Reshaping a minibinder against a cyanobacterial VapC toxin

The target was a VapC family toxin from a type II toxin-antitoxin system in Cyanophyceae, possibly just one domain of the protein. Its site combined an exposed β-strand with surrounding helices and loops. Everything said here about structures and binding came from computational prediction, and nothing was measured.

The target sequence was: MTQTRLFLDTNVLVYAHDASSQHHDTSAALLSAIFAREFSGVIAEQNLFELYRILTNPIAMKNKPLTAEEAKALIETVYLGGVFQVVYLTQPILHQAFSLAVQRNIIVAGAINIGSRQVV

The starting design, a 67-residue minibinder, was: SYLVHITFHPYKIDGKDYTDLVFILYDEDGDPIVELPVEDLDSDSDEFNKISDRVLEIIDDFVEKNQ

Structure prediction before any mutation:
Amino acid sequence: MTQTRLFLDTNVLVYAHDASSQHHDTSAALLSAIFAREFSGVIAEQNLFELYRILTNPIAMKNKPLTAEEAKALIETVYLGGVFQVVYLTQPILHQAFSLAVQRNIIVAGAINIGSRQVV
Amino acid sequence: SYLVHITFHPYKIDGKDYTDLVFILYDEDGDPIVELPVEDLDSDSDEFNKISDRVLEIIDDFVEKNQ
Repeated sequence: MTQTRLFLDTNVLVYAHDASSQHHDTSAALLSAIFAREFSGVIAEQNLFELYRILTNPIAMKNKPLTAEEAKALIETVYLGGVFQVVYLTQPILHQAFSLAVQRNIIVAGAINIGSRQVV
Repeated sequence: SYLVHITFHPYKIDGKDYTDLVFILYDEDGDPIVELPVEDLDSDSDEFNKISDRVLEIIDDFVEKNQ
């Protein structure tokens, strides 16, 4: 049985890991649902780099950024631990995503949709 | 299966900050079908409505347990 695939945008991931955010509970619920296998989680490597940059940024994290070591541990445990399907952007995926983006401005989500179907 | 892209969209009205939770449903060909704030979900798409209702139910259940 094929589950619905959720792509949680970078801001959702940030909120899921920022307990001070008013959006934390909603974001954490979505992440928890993926770990509970209610949905299939998909993400691109670009989103992991963006997440690392934001979580370690003092301005973005209201002067409570994670250290590099903390952000590494978080990303490795949560997103590289086998629960999420990580979509790696290859040239064929980029060609398809740019073709779609010419019609619409959705390059990253389109690439994830294409890439995550190729694995399954 | 469908892909659902979930994102927060911030905006301002009269200097106050607001944020929409936005769902974007993609079909099997990778085309976006529906892009709606949660409050404006399109009832004409049965498949989108089923998926979005399930996501919202899970969020509501999680939030209630953590109250």

At the outset, the binder's first strand paired with the target's strand from R5 to D9. Its helix lay against target T26, L30 and F39, and a loop reached target N113 and R117. Each variant was built on the running best, initially this design, and compared with it.

For the replacement L21→N, the prediction was greatly weakened binding. Binder L21, in the second strand, had only grazed target T26, yet with asparagine there was no reliable bound arrangement. So faint a contact could hardly explain that. Perhaps the leucine supported the binder's own fold.

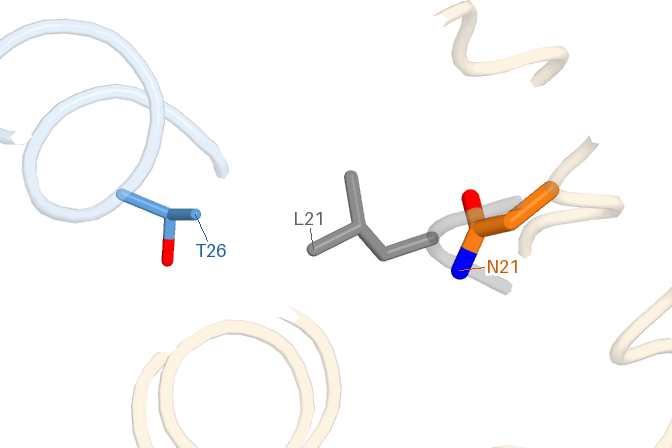
L21→N is shown near target T26, with the old side chain gray, the new one orange and target residues blue. Only one of the repeated predictions is pictured each time, with dashes for its possible hydrogen bonds; some don't hold up in repeat predictions, and the text doesn't count them.

Given F8→I/R54→N, the binder was predicted to bind better. At the end of the first strand, F8 had rested against target N11, V12, Y15, H23 and T26. The smaller isoleucine kept V12, Y15 and H23, along with the backbone hydrogen bond to N11. In the helix, asparagine gave up the salt bridge from R54 to target E38. The binder shifted, bringing its P10 against target H23 and its E28 against target R117, while some first-strand contacts dropped away. The new seating may have mattered, but neither replacement could be credited separately. This became the running best.

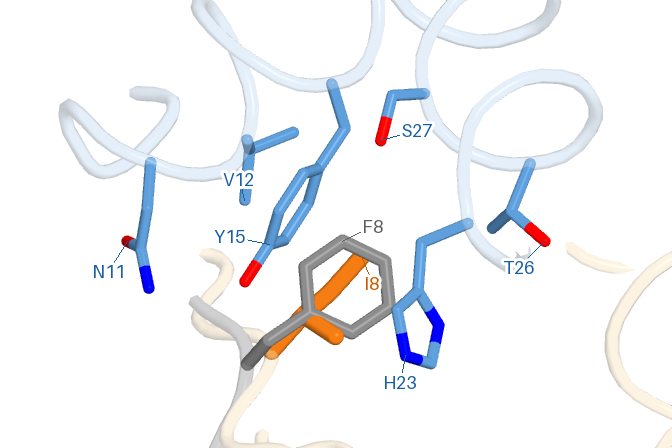
F8→I is shown with target N11, V12, Y15, H23, T26 and S27.

What was modeled next was D60→R, and it appeared to impair binding. Binder D60, in the helix, had leaned on target F39. Arginine kept that contact and added a salt bridge to target E38, but binder L3 lost target N113 and binder H5 lost target A109. The new charge pair apparently did not compensate for a looser fit along the first strand.

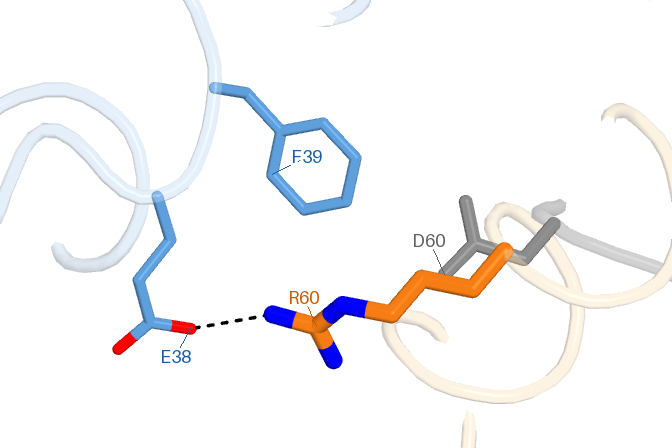
D60→R is shown with target E38 and F39.

What the D27→E/L56→I variant did to predicted binding was reduce it sharply. Binder D27 had made a backbone hydrogen bond to target N113, and L56, in the helix, had nestled among target L30, A33 and F39. No trustworthy complex emerged afterward. Lengthening the loop's acid or moving the leucine's branch toward the backbone could each have been responsible.

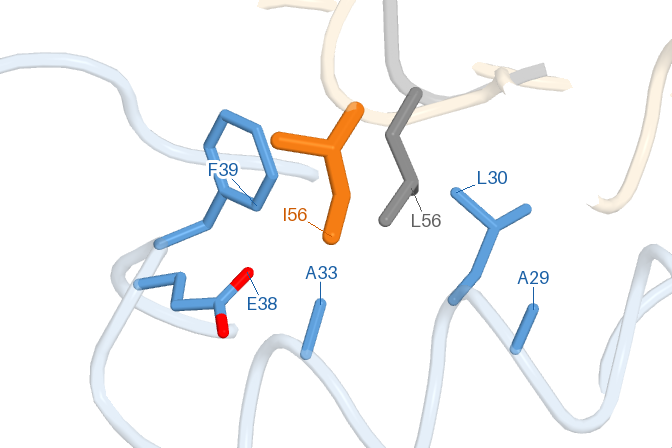
L56→I is shown with target A29, L30, A33, E38 and F39.

E28→Q rendered the binder less potent in the prediction. This loop glutamate had lain against target R117 and made a backbone hydrogen bond with it, whereas glutamine only brushed it. Since the two side chains are nearly the same size, the negative charge probably helped hold the loop beside the arginine.

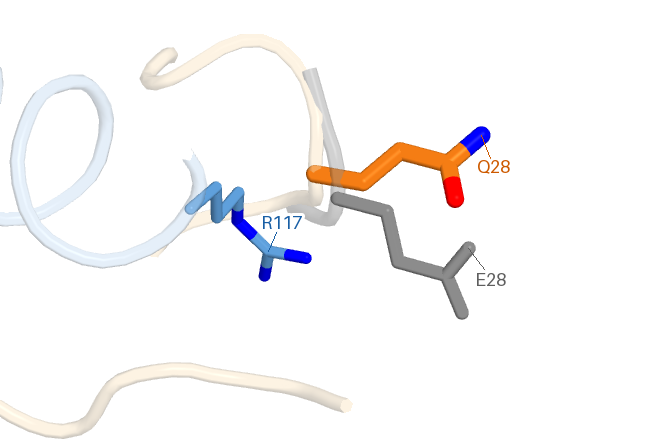
E28→Q is shown with target R117.

Then came L56→A, which hurt predicted binding badly. Where leucine had reached target L30, A33 and F39, alanine managed only a glancing contact with F39. Contacts along the first strand rearranged too, and binder P10 left target H23. A methyl group was presumably too small to cover this hydrophobic patch.

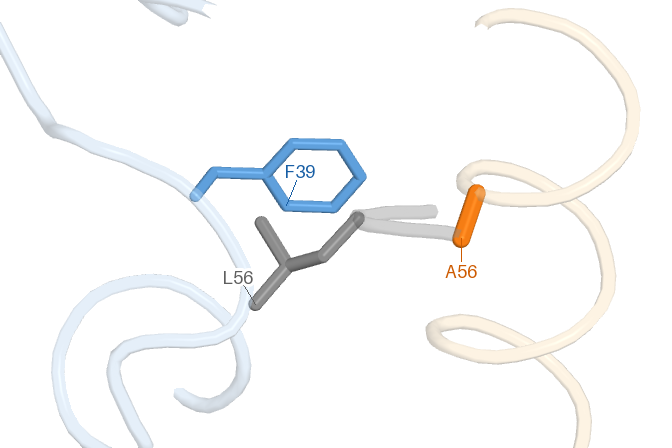
L56→A is shown with target F39, the earlier binder superimposed on the new pose.

For E28→K/G30→A, the computed verdict was much weaker binding. Lysine lost the glutamate's hold on target R117, as might be expected between two positive groups. Binder G30, in the same loop, had skimmed target L100 and N113, while alanine skimmed Q96 instead. The first strand also lost contacts with target A109 and N113. Charge reversal was a plausible cause, though removing a flexible glycine may have contributed.

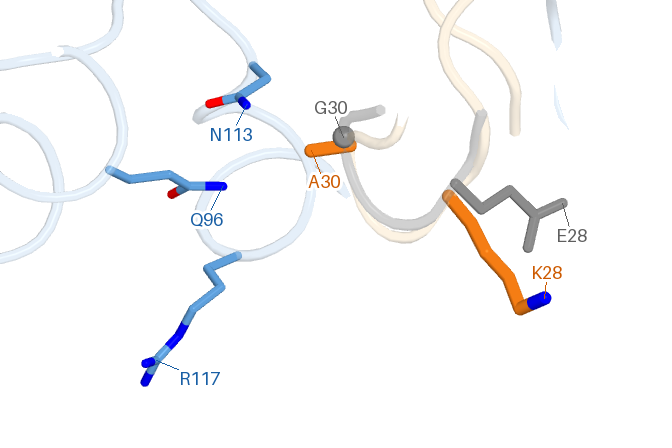
E28→K/G30→A is shown with target Q96, N113 and R117.

If given T7→Y, the binder was expected to bind worse. Both residues lay against target D9 from the first strand, so the ring found no new partner. Binder S52 gained target T26, but binder P10 lost target H23 and binder E28 lost its hydrogen bond to target R117. The added bulk may have nudged the binder away from those sites.

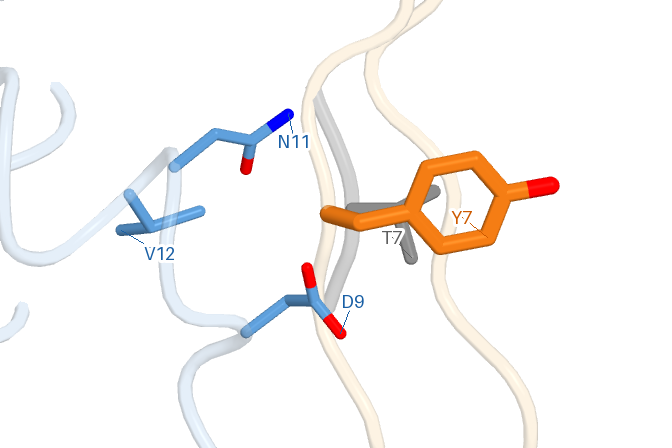
T7→Y is shown with target D9, N11 and V12.

Modeling H5→Y/T19→V suggested that it impaired binding. Binder H5, in the first strand, had touched target F7 and A109. Tyrosine kept F7 and exchanged A109 for D9, with a hydrogen bond. In the second strand, valine touched target H23 as threonine had. Binder T7 gained hydrogen bonds to target D9 and N11, while binder P10 lost target H23. Extra hydrogen bonds did not translate into a gain, perhaps because such polar groups are already well served by water.

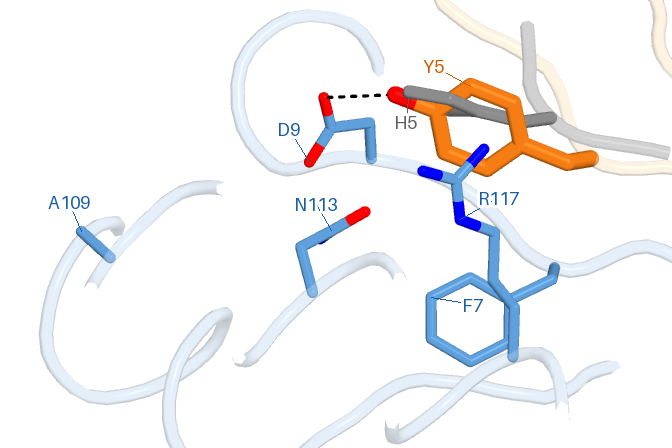
H5→Y is shown with target F7, D9, A109, N113 and R117.

The effect of I6→F/I8→V on predicted binding was a steep reduction. Binder I6 had sat at the heart of the strand pairing, its backbone bonded to target F7 and D9 and its side chain against target L6, L8 and L30. Binder I8 had covered target V12, Y15 and H23. The variant could not be placed with confidence. Crowding at position 6 was one possible reason and thinner coverage at position 8 another.

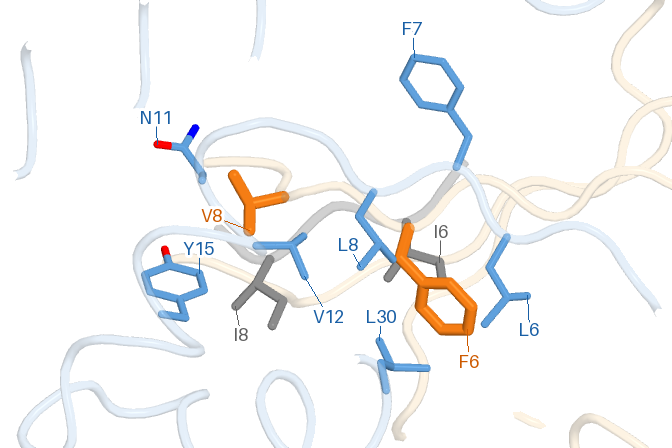
I6→F/I8→V is shown with target L6, F7, L8, N11, V12, Y15 and L30.

D27→S/E28→Q left the binder less potent, as modeled. Both loop acids became neutral, and neither position kept a lasting contact, so the hydrogen bonds to target N113 and R117 disappeared. Because E28→Q had been unfavorable alone, the serine's share was unclear.

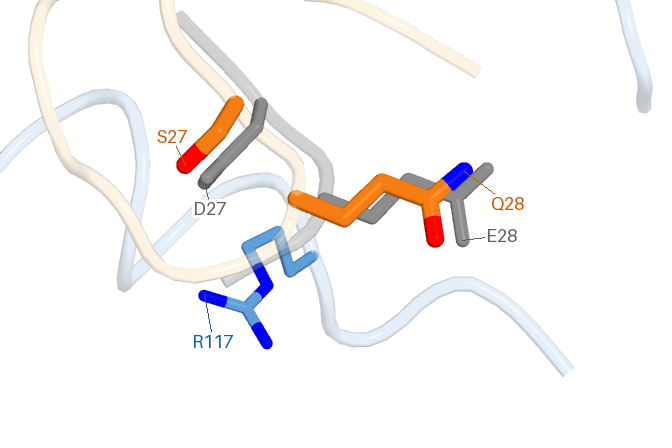
D27→S/E28→Q is shown with target R117.

Let's talk about L3→F/E28→S. It was predicted to hurt binding severely. Binder L3, early in the first strand, had lain against target R5, F7 and N113, and phenylalanine traded F7 for I112. Serine, short and uncharged, scarcely reached target R117. The loosened loop fitted the earlier pattern, but the ring might also have carried a cost.

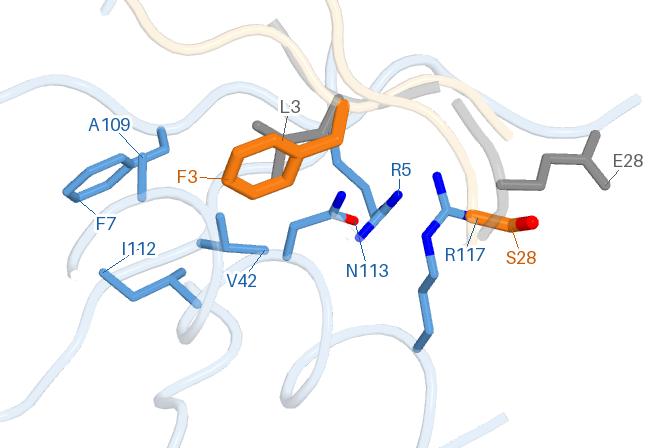
L3→F/E28→S is shown with target R5, F7, V42, A109, I112, N113 and R117.

For L3→F/E28→Y, the call was greatly weakened binding in the model. Phenylalanine kept all the leucine's partners and added target V42 and I112. Tyrosine lay against target R117, but without the glutamate's charge or backbone hydrogen bond. Touching more of the target was evidently not enough. Both variants containing L3→F fared poorly, but both also lacked E28, so the phenylalanine was never judged by itself.

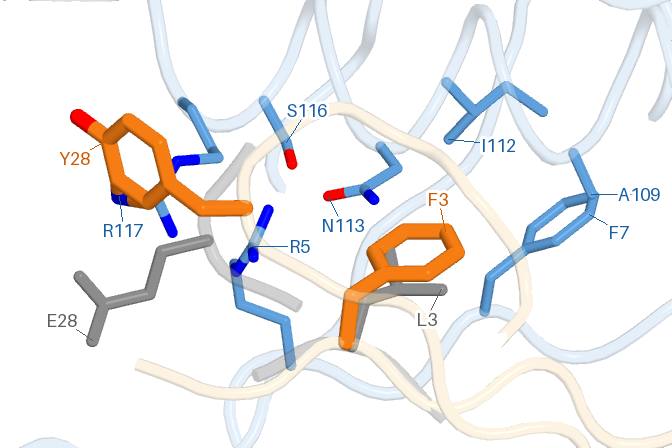
L3→F/E28→Y is shown with target R5, F7, A109, I112, N113, S116 and R117.

With P10→L, the binder was expected to bind far worse. Binder P10, at the far end of the first strand, had rested on target Y15 and H23, and with leucine no convincing pose was found. Proline's compact ring may have both suited those aromatic residues and fixed the course of the backbone.

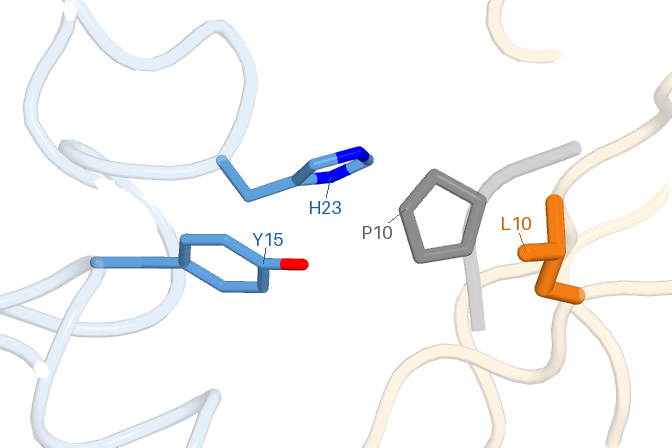
P10→L is shown with target Y15 and H23, the variant superimposed on the earlier pose.

The next variant modeled was E28→A, and it appeared to impair binding. Alanine hardly touched target R117, while binder L3 lost target F7 and binder P10 lost target H23. Glutamine had removed the charge, and alanine removed the length as well. Their shared direction pointed to the acid group as the useful feature.

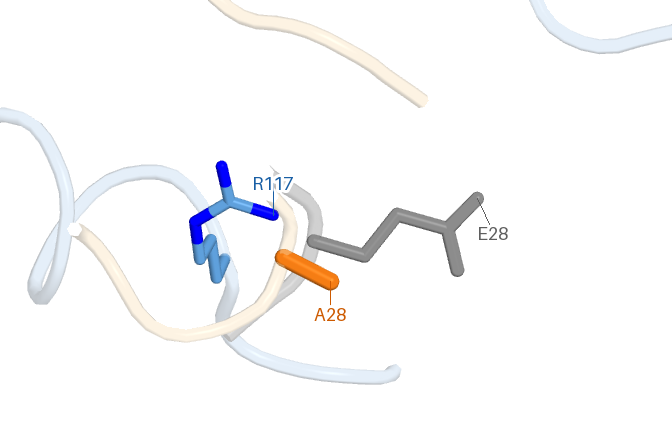
E28→A is shown with target R117.

What the S43→V variant did to predicted binding was improve it. Binder S43, in a loop before the helix, had only just reached target Q22, and valine settled against it. Elsewhere, binder T19 gained a hydrogen bond to target H23, and binder E28 formed a salt bridge with target R117. The branched, nonpolar side chain may have filled a gap at the rim and steadied the whole interface. This became the running best, carrying F8→I/R54→N forward too.

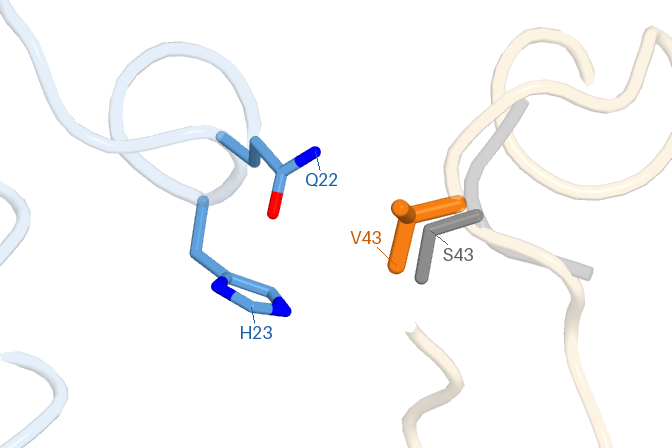
S43→V is shown with target Q22 and H23.

T7→S/V55→I made the binder neither more nor less potent in the prediction. Serine still touched target D9, and isoleucine, in the helix, touched target T26 and L30 as valine had. Binder D17 gained a hydrogen bond to target Q22, while binder T19 lost its bond to target H23. These small exchanges seemed to balance, and the running best stayed in place.

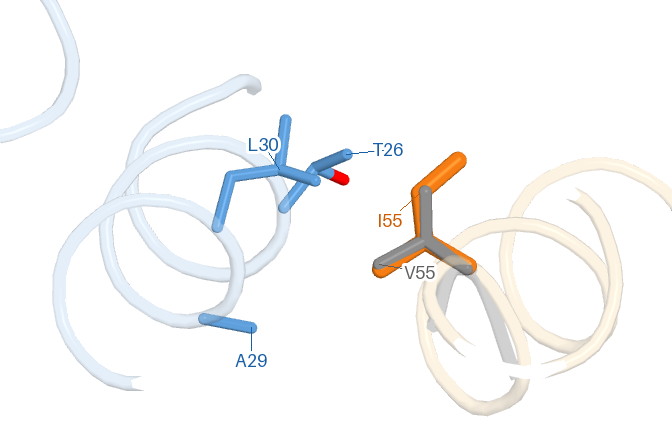
V55→I is shown with target T26, A29 and L30.

Now take V55→I alone, which hurt predicted binding greatly. Valine's contacts with target T26 and L30 gave way to a complex with no dependable pose. Isoleucine had been accommodated alongside T7→S, so it was not simply too large. Its effect may have depended on position 7, but the contacts did not explain the difference.

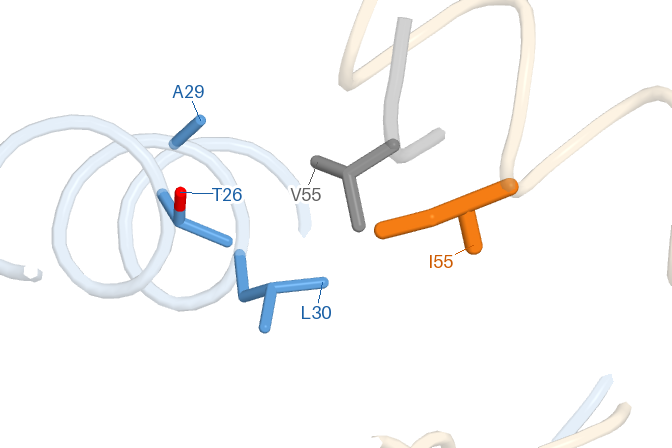
V55→I is shown with target T26, A29 and L30, the variant superimposed on the earlier pose.

For E28→D/L56→K, the prediction was much weaker binding, with no credible placement on the target. Aspartate kept the charge but shortened the reach toward target R117. Lysine put a charge where leucine had met target L30, A33 and F39. Burying that charge seemed the likelier problem, although the two replacements were not separated.

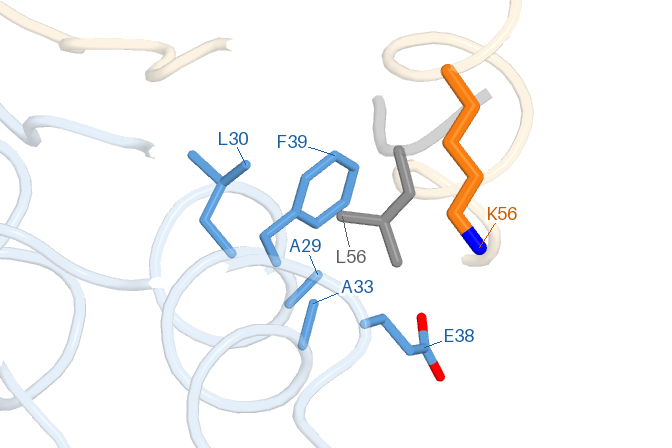
L56→K is shown with target A29, L30, A33, E38 and F39, the variant superimposed on the earlier pose.

The best design overall therefore carried F8→I/S43→V/R54→N. It was predicted to bind far better than the starting design, with a confidently modeled interface.

Its sequence was: SYLVHITIHPYKIDGKDYTDLVFILYDEDGDPIVELPVEDLDVDSDEFNKISDNVLEIIDDFVEKNQ

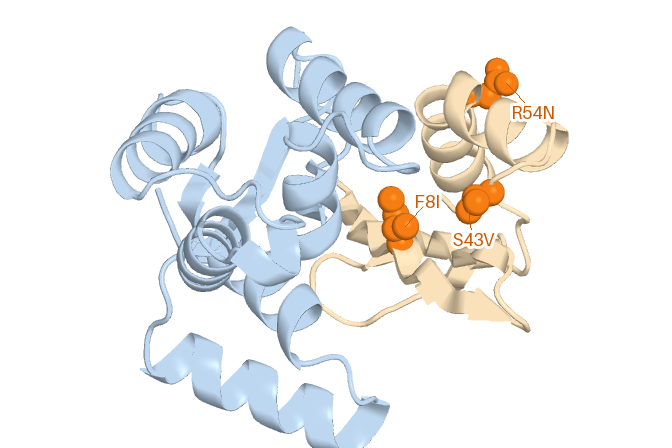
The final complex is shown with the target pale blue, the binder pale orange and the side chains that differ from the start as orange spheres.

What the predictions favored against this target was a paired strand supported on both sides. Binder Y2, V4 and I6 supplied backbone hydrogen bonds to target R5, F7 and D9, with the aliphatic I6 against target L6 and L8. Near target Y15 and H23, the preferred designs had isoleucine at position 8 and proline at 10, and a valine at 43 against target Q22 helped. The helix needed to present a hydrophobic face to target L30, A33 and F39, with leucine at 56 flanked by V55 and I59. In the loop, glutamate at 28 was favored opposite target R117, beside the backbone bond from binder D27 to target N113.

The predictions argued against removing that glutamate, shrinking L56 or giving it a charge, putting a large ring at position 7, or replacing P10 with leucine or L21 with asparagine. Isoleucine at 55 was an unreliable choice. Nor was an added salt bridge to target E38 or extra hydrogen bonding to target D9 enough when other contacts were lost along the way.